The target is the glycine cleavage system H protein from Lentisphaerota, a small carrier that shuttles reaction intermediates on a lipoyl arm.

Target sequence: MIRYSEEHQWIKACGNGIWEVGITAYAAEELGELNFVELPKVGDEFAGGEPLCVVESVKAASDVFAPVSGTVTEVNLALEKNPALLNESPEADGWICRFKDVDPSELDALMDRADYEAYCRLGS

The starting design is a helical minibinder of 75 residues: GEEEVYRIIREELERMPPKYQIAFYRRAEALLEFWKRSRSPEEKEALFQIFAKNLAKLQSPEFLRRLRAALRALR

Computed backbone of the complex, before any changes:
């Protein structure tokens, strides 16, 4: 199961109560070529909507927000070596972090893929 | 204009559990920004319907009616 925020983050089930978080292909395209990612740390706690991390492109530095509340259990260290993974594979290899302690009600408030795709087309 | 939209959003924030407030506010701001960029009334209404559908469990029908009216009053 995968869900999407209006701020262009995705969250995907990994099993055993673990959820993977990243930015969408739409967001990666809007940001342009990314050359730096400031990752969160394992153990960090976020409320939904709080700044999760910072990404930088030649255009600007931008916040990526937590799509839901959770506690970081893992971060994608590959992004430190290769921030371009966010552009090349935003919804797969370019994952940012994994959360535990996710509230199902917050997931239910996010868009499914069909709604998110419509949202992007209507807002472009 | 936008001041009325933000007033309606803030009033709804005060009625919801604190743990949902930041995410709700950012999502409402994203809706406002996309609303302003949409090309036609049909696209604006479709955007509102997606927003309302995903938040209907958490939001009163009165809030949604007021928000839609305030958004429509924007040029």
């Amino acid at each position: 199961m995968i869900r999407y925020s209006e701020e262009h983050q995705w969250i995907k089930a990994c099993g055993n109560g673990i959820w993977e978080v990243g930015i969408t292909a739409y967001a990666a395209e809007e940001l342009g070529e990314l050359n730096f990612v400031e990752l969160p740390k394992v153990g960090d706690e976020f409320a939904g909507g709080e700044p999760l991390c910072v990404v930088e492109s030649v255009k600007a530095a931008s916040d990526v927000f937590a799509p839901v509340s959770g506690t970081v259990t893992e971060v994608n260290l590959a992004l430190e070596k290769n921030p371009a993974l966010l552009n090349e594979s935003p919804e797969a290899d370019g994952w940012i972090c994994r959360f535990k302690d996710v509230d199902p009600s917050e997931l239910d408030a996010l868009m499914d893929r069909a709604d998110y795709e419509a949202y992007c087309r209507l807002g472009s | 204009g936008e001041e009325e939209v933000y007033r309606i959003i803030r009033e709804e924030l005060e009625r919801m559990p604190p743990k949902y407030q930041i995410a709700f506010y950012r999502r409402a701001e994203a809706l406002l920004e996309f609303w302003k960029r949409s090309r036609s009334p049909e696209e604006k209404e479709a955007l509102f319907q997606i927003f309302a559908k995903n938040l209907a469990k958490l939001q009163s029908p009165e809030f949604l009616r007021r928000l839609r009216a305030a958004l429509r009053a924007l040029r």

The site is rich in acidic side chains. The binder's second helix runs past target D103 and E106, the G48 and G49 loop, and E6 and E7. Its third helix lies along the target stretch from A109 to L122, where M111, A118, Y119 and L122 offer a nonpolar surface beside D115.

All structures and binding changes here are computational predictions, with no measurement to confirm them. Each trial makes substitutions in the parent sequence, meaning the best binder so far, and is judged against it. Residues belong to the binder unless marked as the target's.

Trial 1 is L47F+N54H, in the third helix. L47 rests on target Y119 and L122, and N54 on target M111. The pair is predicted to leave binding about unchanged. F47 keeps only target Y119, while H54 reaches further and hydrogen bonds to target D115 and the L110 backbone. Gains and losses may cancel, and the parent sequence stays.

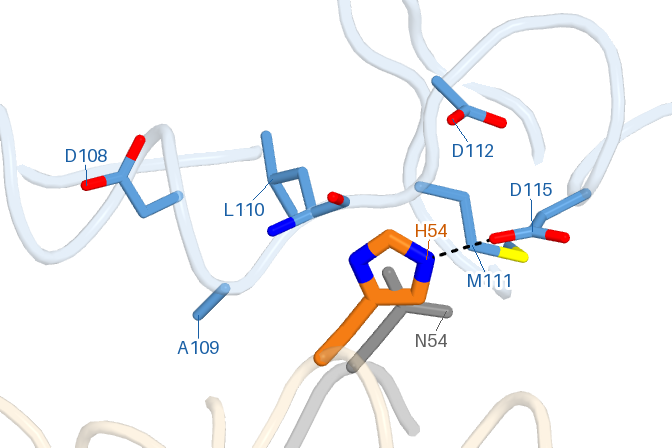
N54H near target L110, M111 and D115, with the old side chain in gray, the new one in orange and target residues in blue. Here and below, any dashes link polar atoms that lie close in one sampled model; the discussion ignores those that don't recur across predictions.

Trial 2 is S38P+F51N. S38, in a loop, hydrogen bonds to the backbone of target L122, and F51, in the third helix, only grazes target E6. The variant is expected to be a far weaker binder, and it has no reliable bound arrangement. Proline may distort the loop, or the phenyl ring may be needed in the binder's own core.

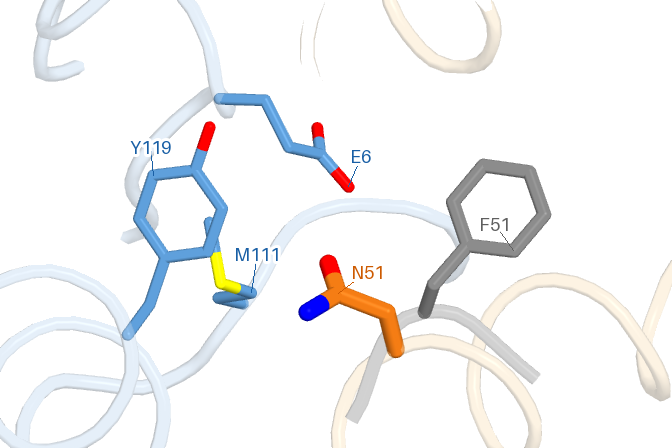
F51N laid onto the parent sequence's pose, near target E6, M111 and Y119.

In trial 3, I50K+K57H alters the third helix, where I50 sits against target M111, D115 and A118, and K57 brushes target D108. This is predicted to diminish binding. The binder docks differently, with K50 meeting target D44, E45 and F46 and forming a salt bridge to target E50, while H57 finds no lasting partner. The original, largely nonpolar patch probably accepts a charge poorly.

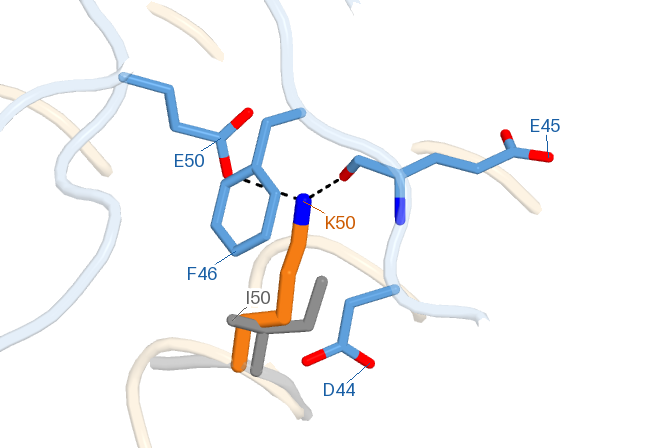
I50K with the old binder laid onto the new pose, near target D44, E45, F46 and E50.

Trial 4 makes E43L+L47D in the same helix. Both old residues touch target L122, and L47 also meets target Y119. Binding is predicted to diminish sharply, and no dependable complex emerges. A carboxylate against nonpolar side chains is a plausible cause, though E43L may contribute.

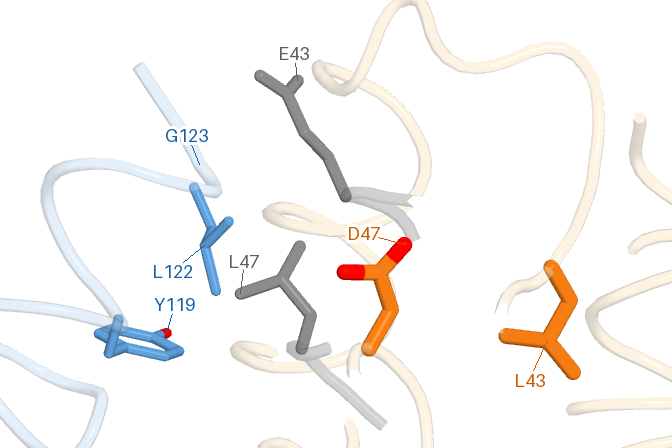
E43L+L47D laid onto the parent sequence's pose, near target Y119, L122 and G123.

Trial 5 is I22M+L47Q. I22, in the second helix, lies on target G49, and L47 spans target Y119 and L122. A weaker binder is expected. M22 adds contact with target E50, but Q47 loses target L122. Since F47 lost that contact with no net penalty, the polarity of glutamine may matter more, although the methionine's effect cannot be separated.

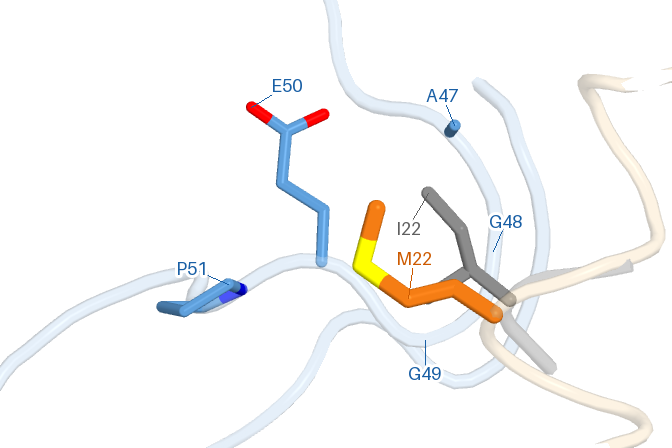
I22M beside target G48, G49, E50 and P51.

Trial 6, A30R+A46R, replaces alanines that touch target E6 and L122 respectively. Predicted binding holds about level. R30 forms a salt bridge with target E7, and R46 still leans on target L122. Both positions seem to have room for a long side chain, but a salt bridge open to water often earns little. Neither substitution is kept.

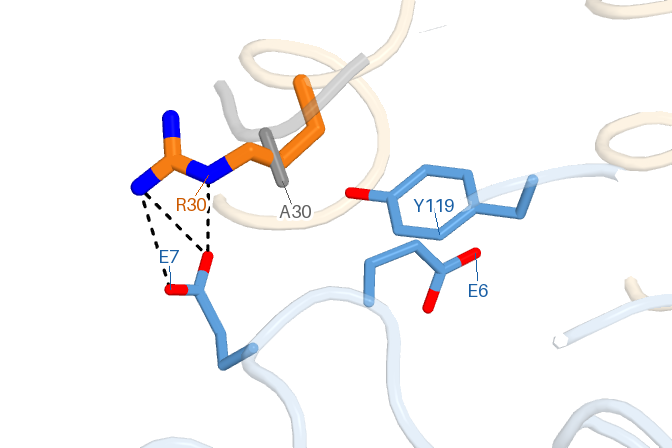
A30R near target E6, E7 and Y119.

Trial 7 is R26Y+L47K. From the second helix, R26 lies against target E7, G49 and F65 and hydrogen bonds to that glycine's backbone; L47 covers target Y119 and L122. The pair is predicted to diminish binding greatly. The variant cannot be placed with confidence, perhaps because it gives up the arginine's contacts, puts a charge on a nonpolar patch, or both.

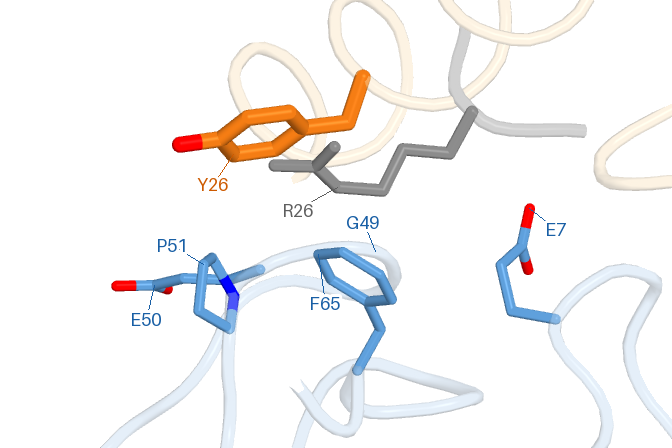
R26Y near target E7, G49 and F65.

In trial 8, S38T+N54S changes the residues that meet the target's L122 backbone and M111. The variant is expected to bind about as well as the parent sequence, which remains the starting design. T38 preserves the hydrogen bond, while the shorter S54 only skims the target, suggesting that N54 contributes little here.

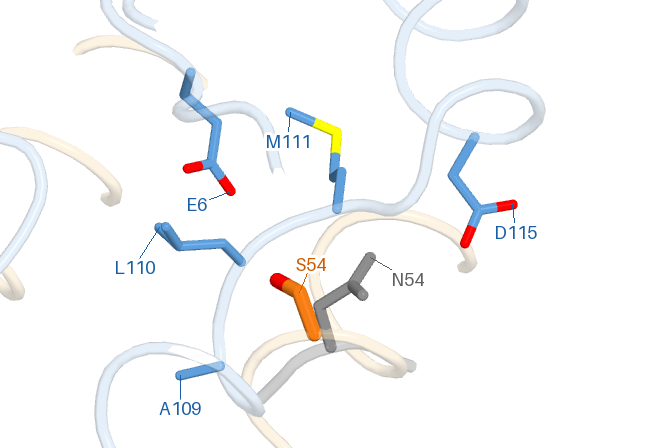
N54S near target A109, L110, M111 and D115.

Trial 9 makes the single substitution F34K. F34, late in the second helix, lies against target Y119 and G123. The change is predicted to boost binding greatly. K34 keeps those contacts and adds hydrogen bonds to the backbone of target Y119, C120 and L122. A target helix ends here, leaving carbonyl oxygens exposed, so the lysine's ammonium group probably caps them while its carbon chain maintains the packing. This variant becomes the parent sequence.

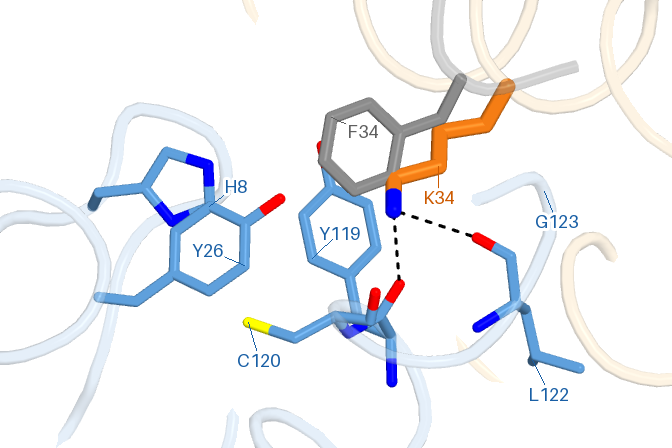
F34K near target Y119, C120, L122 and G123.

Trial 10 is R27K+R37K, both in the second helix. R27 touches target A109 and forms a salt bridge with target E6, and R37 touches target G123. No real change in binding is predicted. The lysines retain these contacts, and K27 hydrogen bonds to the backbone of target A109. Either basic residue appears to serve, and the arginines stay.

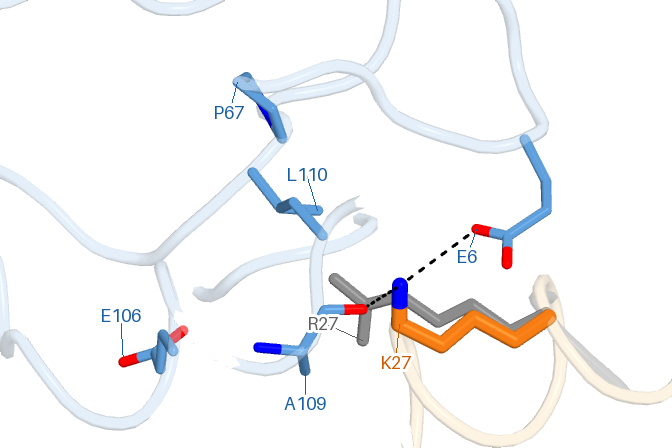
R27K near target E6, E106 and A109.

Trial 11 is K34F+A46V. K34 bonds to the backbone of target Y119, C120 and L122, and A46 touches target L122. The result is expected to be a much weaker binder. V46 still meets target L122 and F34 lies on target Y119 and G123, but the ring cannot replace the hydrogen bonds. Given trial 9, losing the lysine is the likely main cause.

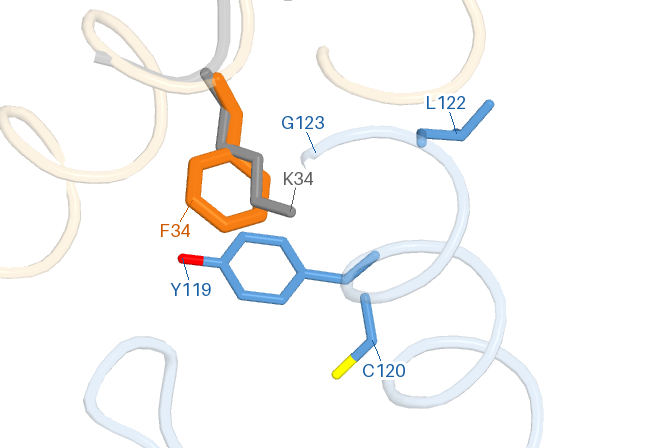
K34F near target Y119, C120, L122 and G123.

Trial 12 makes L55Q, at a third-helix position that only grazes target A109. It is predicted to diminish binding severely, with no trustworthy placement on the target. So faint a contact does not explain so large a loss.

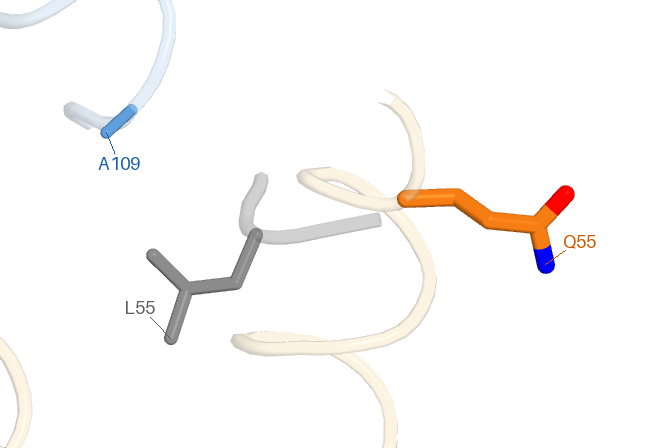
L55Q laid onto the parent sequence's pose, near target A109.

In trial 13, A30L enlarges the alanine facing target E6. Binding is expected to stay much the same. L30 also reaches target E7, and nearby contacts shuffle: R26 trades its hydrogen bond to target G49 for a salt bridge with target E7, and K34 loses its bond to target C120. Extra bulk again seems tolerated without reward, and A30 is retained.

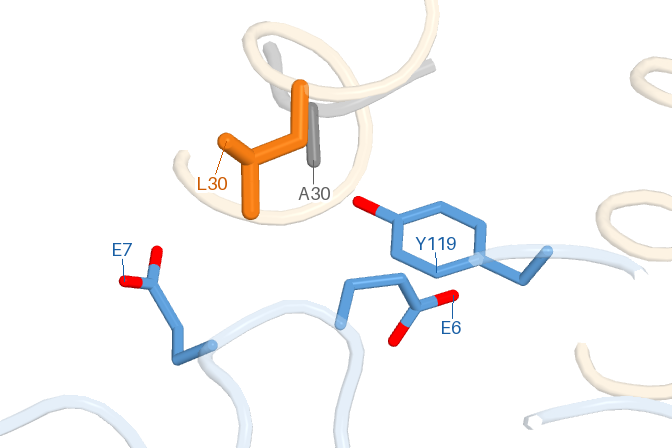
A30L near target E6, E7 and Y119.

Trial 14 is L55Q+Q59A. L55 brushes target A109, and Q59, in the following loop, has no consistent contact with the target. Together they are predicted to boost binding, and both enter the parent sequence. Q55 hydrogen bonds to the backbone of target A109, while A59 stays off the interface. K53 gains a salt bridge to target D112 and N54 a hydrogen bond to target D115, although R27 loses its salt bridge to target E6. Because L55Q alone fared so poorly, its effect evidently depends on position 59. Alanine may let the end of the helix settle differently, but Q59A is not tested alone.

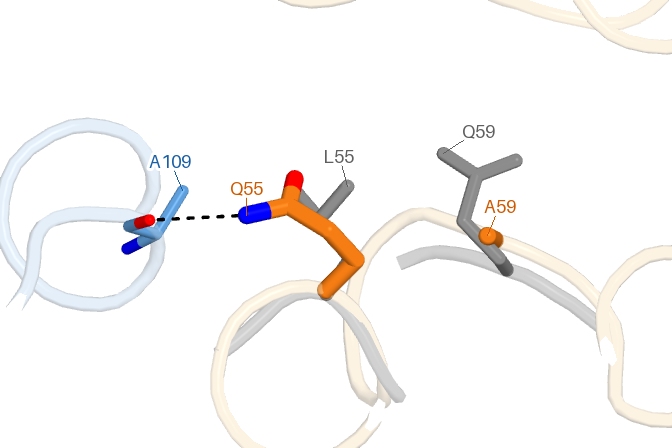
L55Q+Q59A shown with target A109.

Trial 15 is A23K. A23, in the second helix, sits against target G48, and their backbones share a hydrogen bond. A far weaker binder is expected, and no credible complex is found. Where main chains approach so closely, there is probably no room for lysine, however acidic the surroundings.

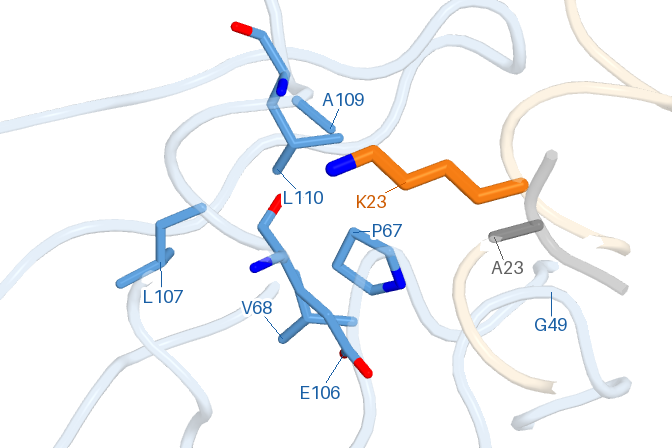
A23K laid onto the parent sequence's pose, near target G49, P67, V68 and E106.

Trial 16, K53R, changes a third-helix lysine that forms salt bridges with target D112 and D115. Predicted binding is essentially unaltered. R53 pairs only with target D115, so the positive charge may matter more than its exact partners. K53 stays.

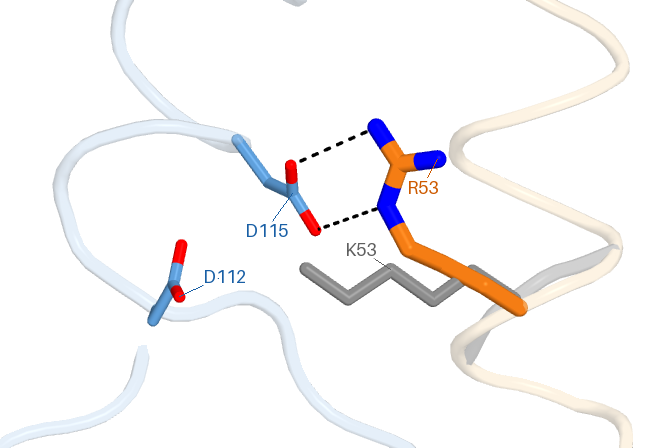
K53R near target D112 and D115.

Trial 17 is A46V+Q55F. A46 touches target L122, and Q55 bonds to the backbone of target A109. The pair is predicted to diminish binding steeply. V46 keeps its contact, but F55 hardly reaches target A109, and renewed bonds from R27 to target E6 and A109 do not compensate. The lost glutamine bond may be responsible, yet both variants carrying V46 fare badly, and valine suits helices poorly.

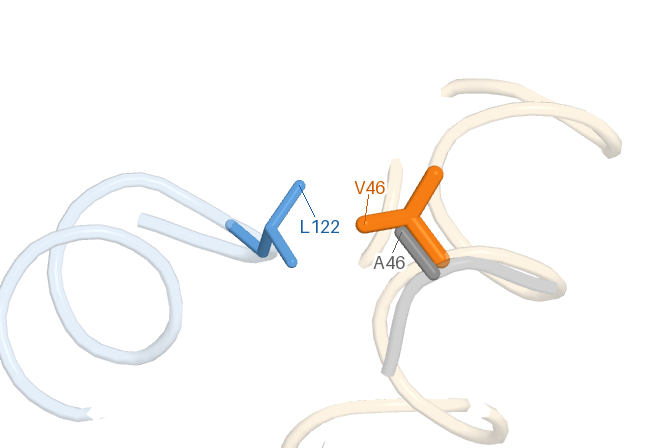
A46V beside target L122.

Trial 18 is R26H+I50H. R26 engages target E7, G49 and F65, and I50 nestles among target M111, D115, A118 and Y119. This variant is expected to be a much weaker binder, with no well-defined bound position. Histidine probably supplies neither the reach and charge of arginine nor the nonpolar bulk of isoleucine, though either substitution could dominate.

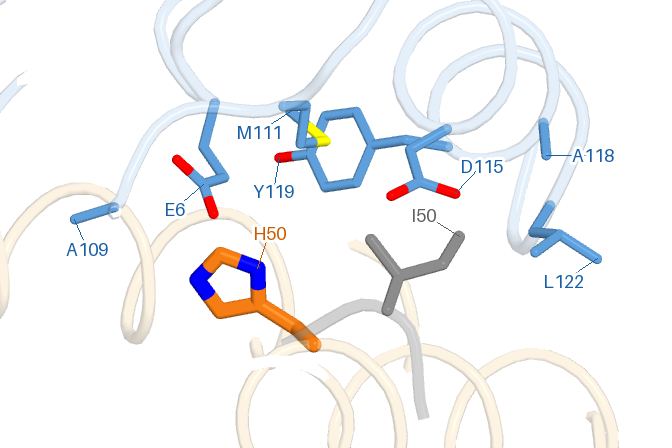
I50H laid onto the parent sequence's pose, near target M111, D115, A118 and Y119.

The best design overall is that of trial 14. It carries F34K+L55Q+Q59A, has a confidently modelled interface, and is expected to be a far stronger binder than the starting design.

Final sequence: GEEEVYRIIREELERMPPKYQIAFYRRAEALLEKWKRSRSPEEKEALFQIFAKNQAKLASPEFLRRLRAALRALR

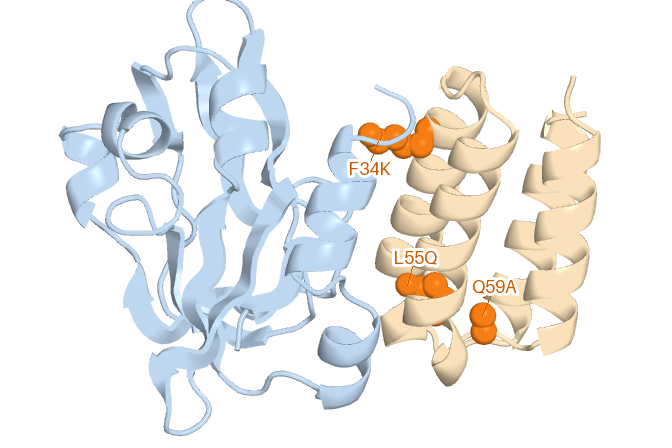
The final complex, with the target in pale blue, the binder in pale orange and the side chains of F34K+L55Q+Q59A as orange spheres.

Against this target, the predictions most clearly favor a lysine at binder position 34, donating hydrogen bonds to the backbone of target Y119, C120 and L122. They also favor glutamine at 55, facing the backbone of target A109, provided alanine accompanies it at 59. Position 23 appears to need a small residue against target G48. Paired substitutions suggest keeping nonpolar side chains at 47 and 50, over target M111, A118, Y119 and L122, and arginine at 26. Either lysine or arginine suits 27 and 53, which face target carboxylates, and positions 30 and 54 tolerate different sizes.

The predictions argue against a long side chain at 23 and against Q55 without A59. With less certainty, they disfavor polar or charged residues at 47 and 50, aromatic rings at 26, and the pairs S38P+F51N and A46V+Q55F. Although the site is acidic, added positive charge is favored here only where it reaches exposed target backbone and leaves the packing intact.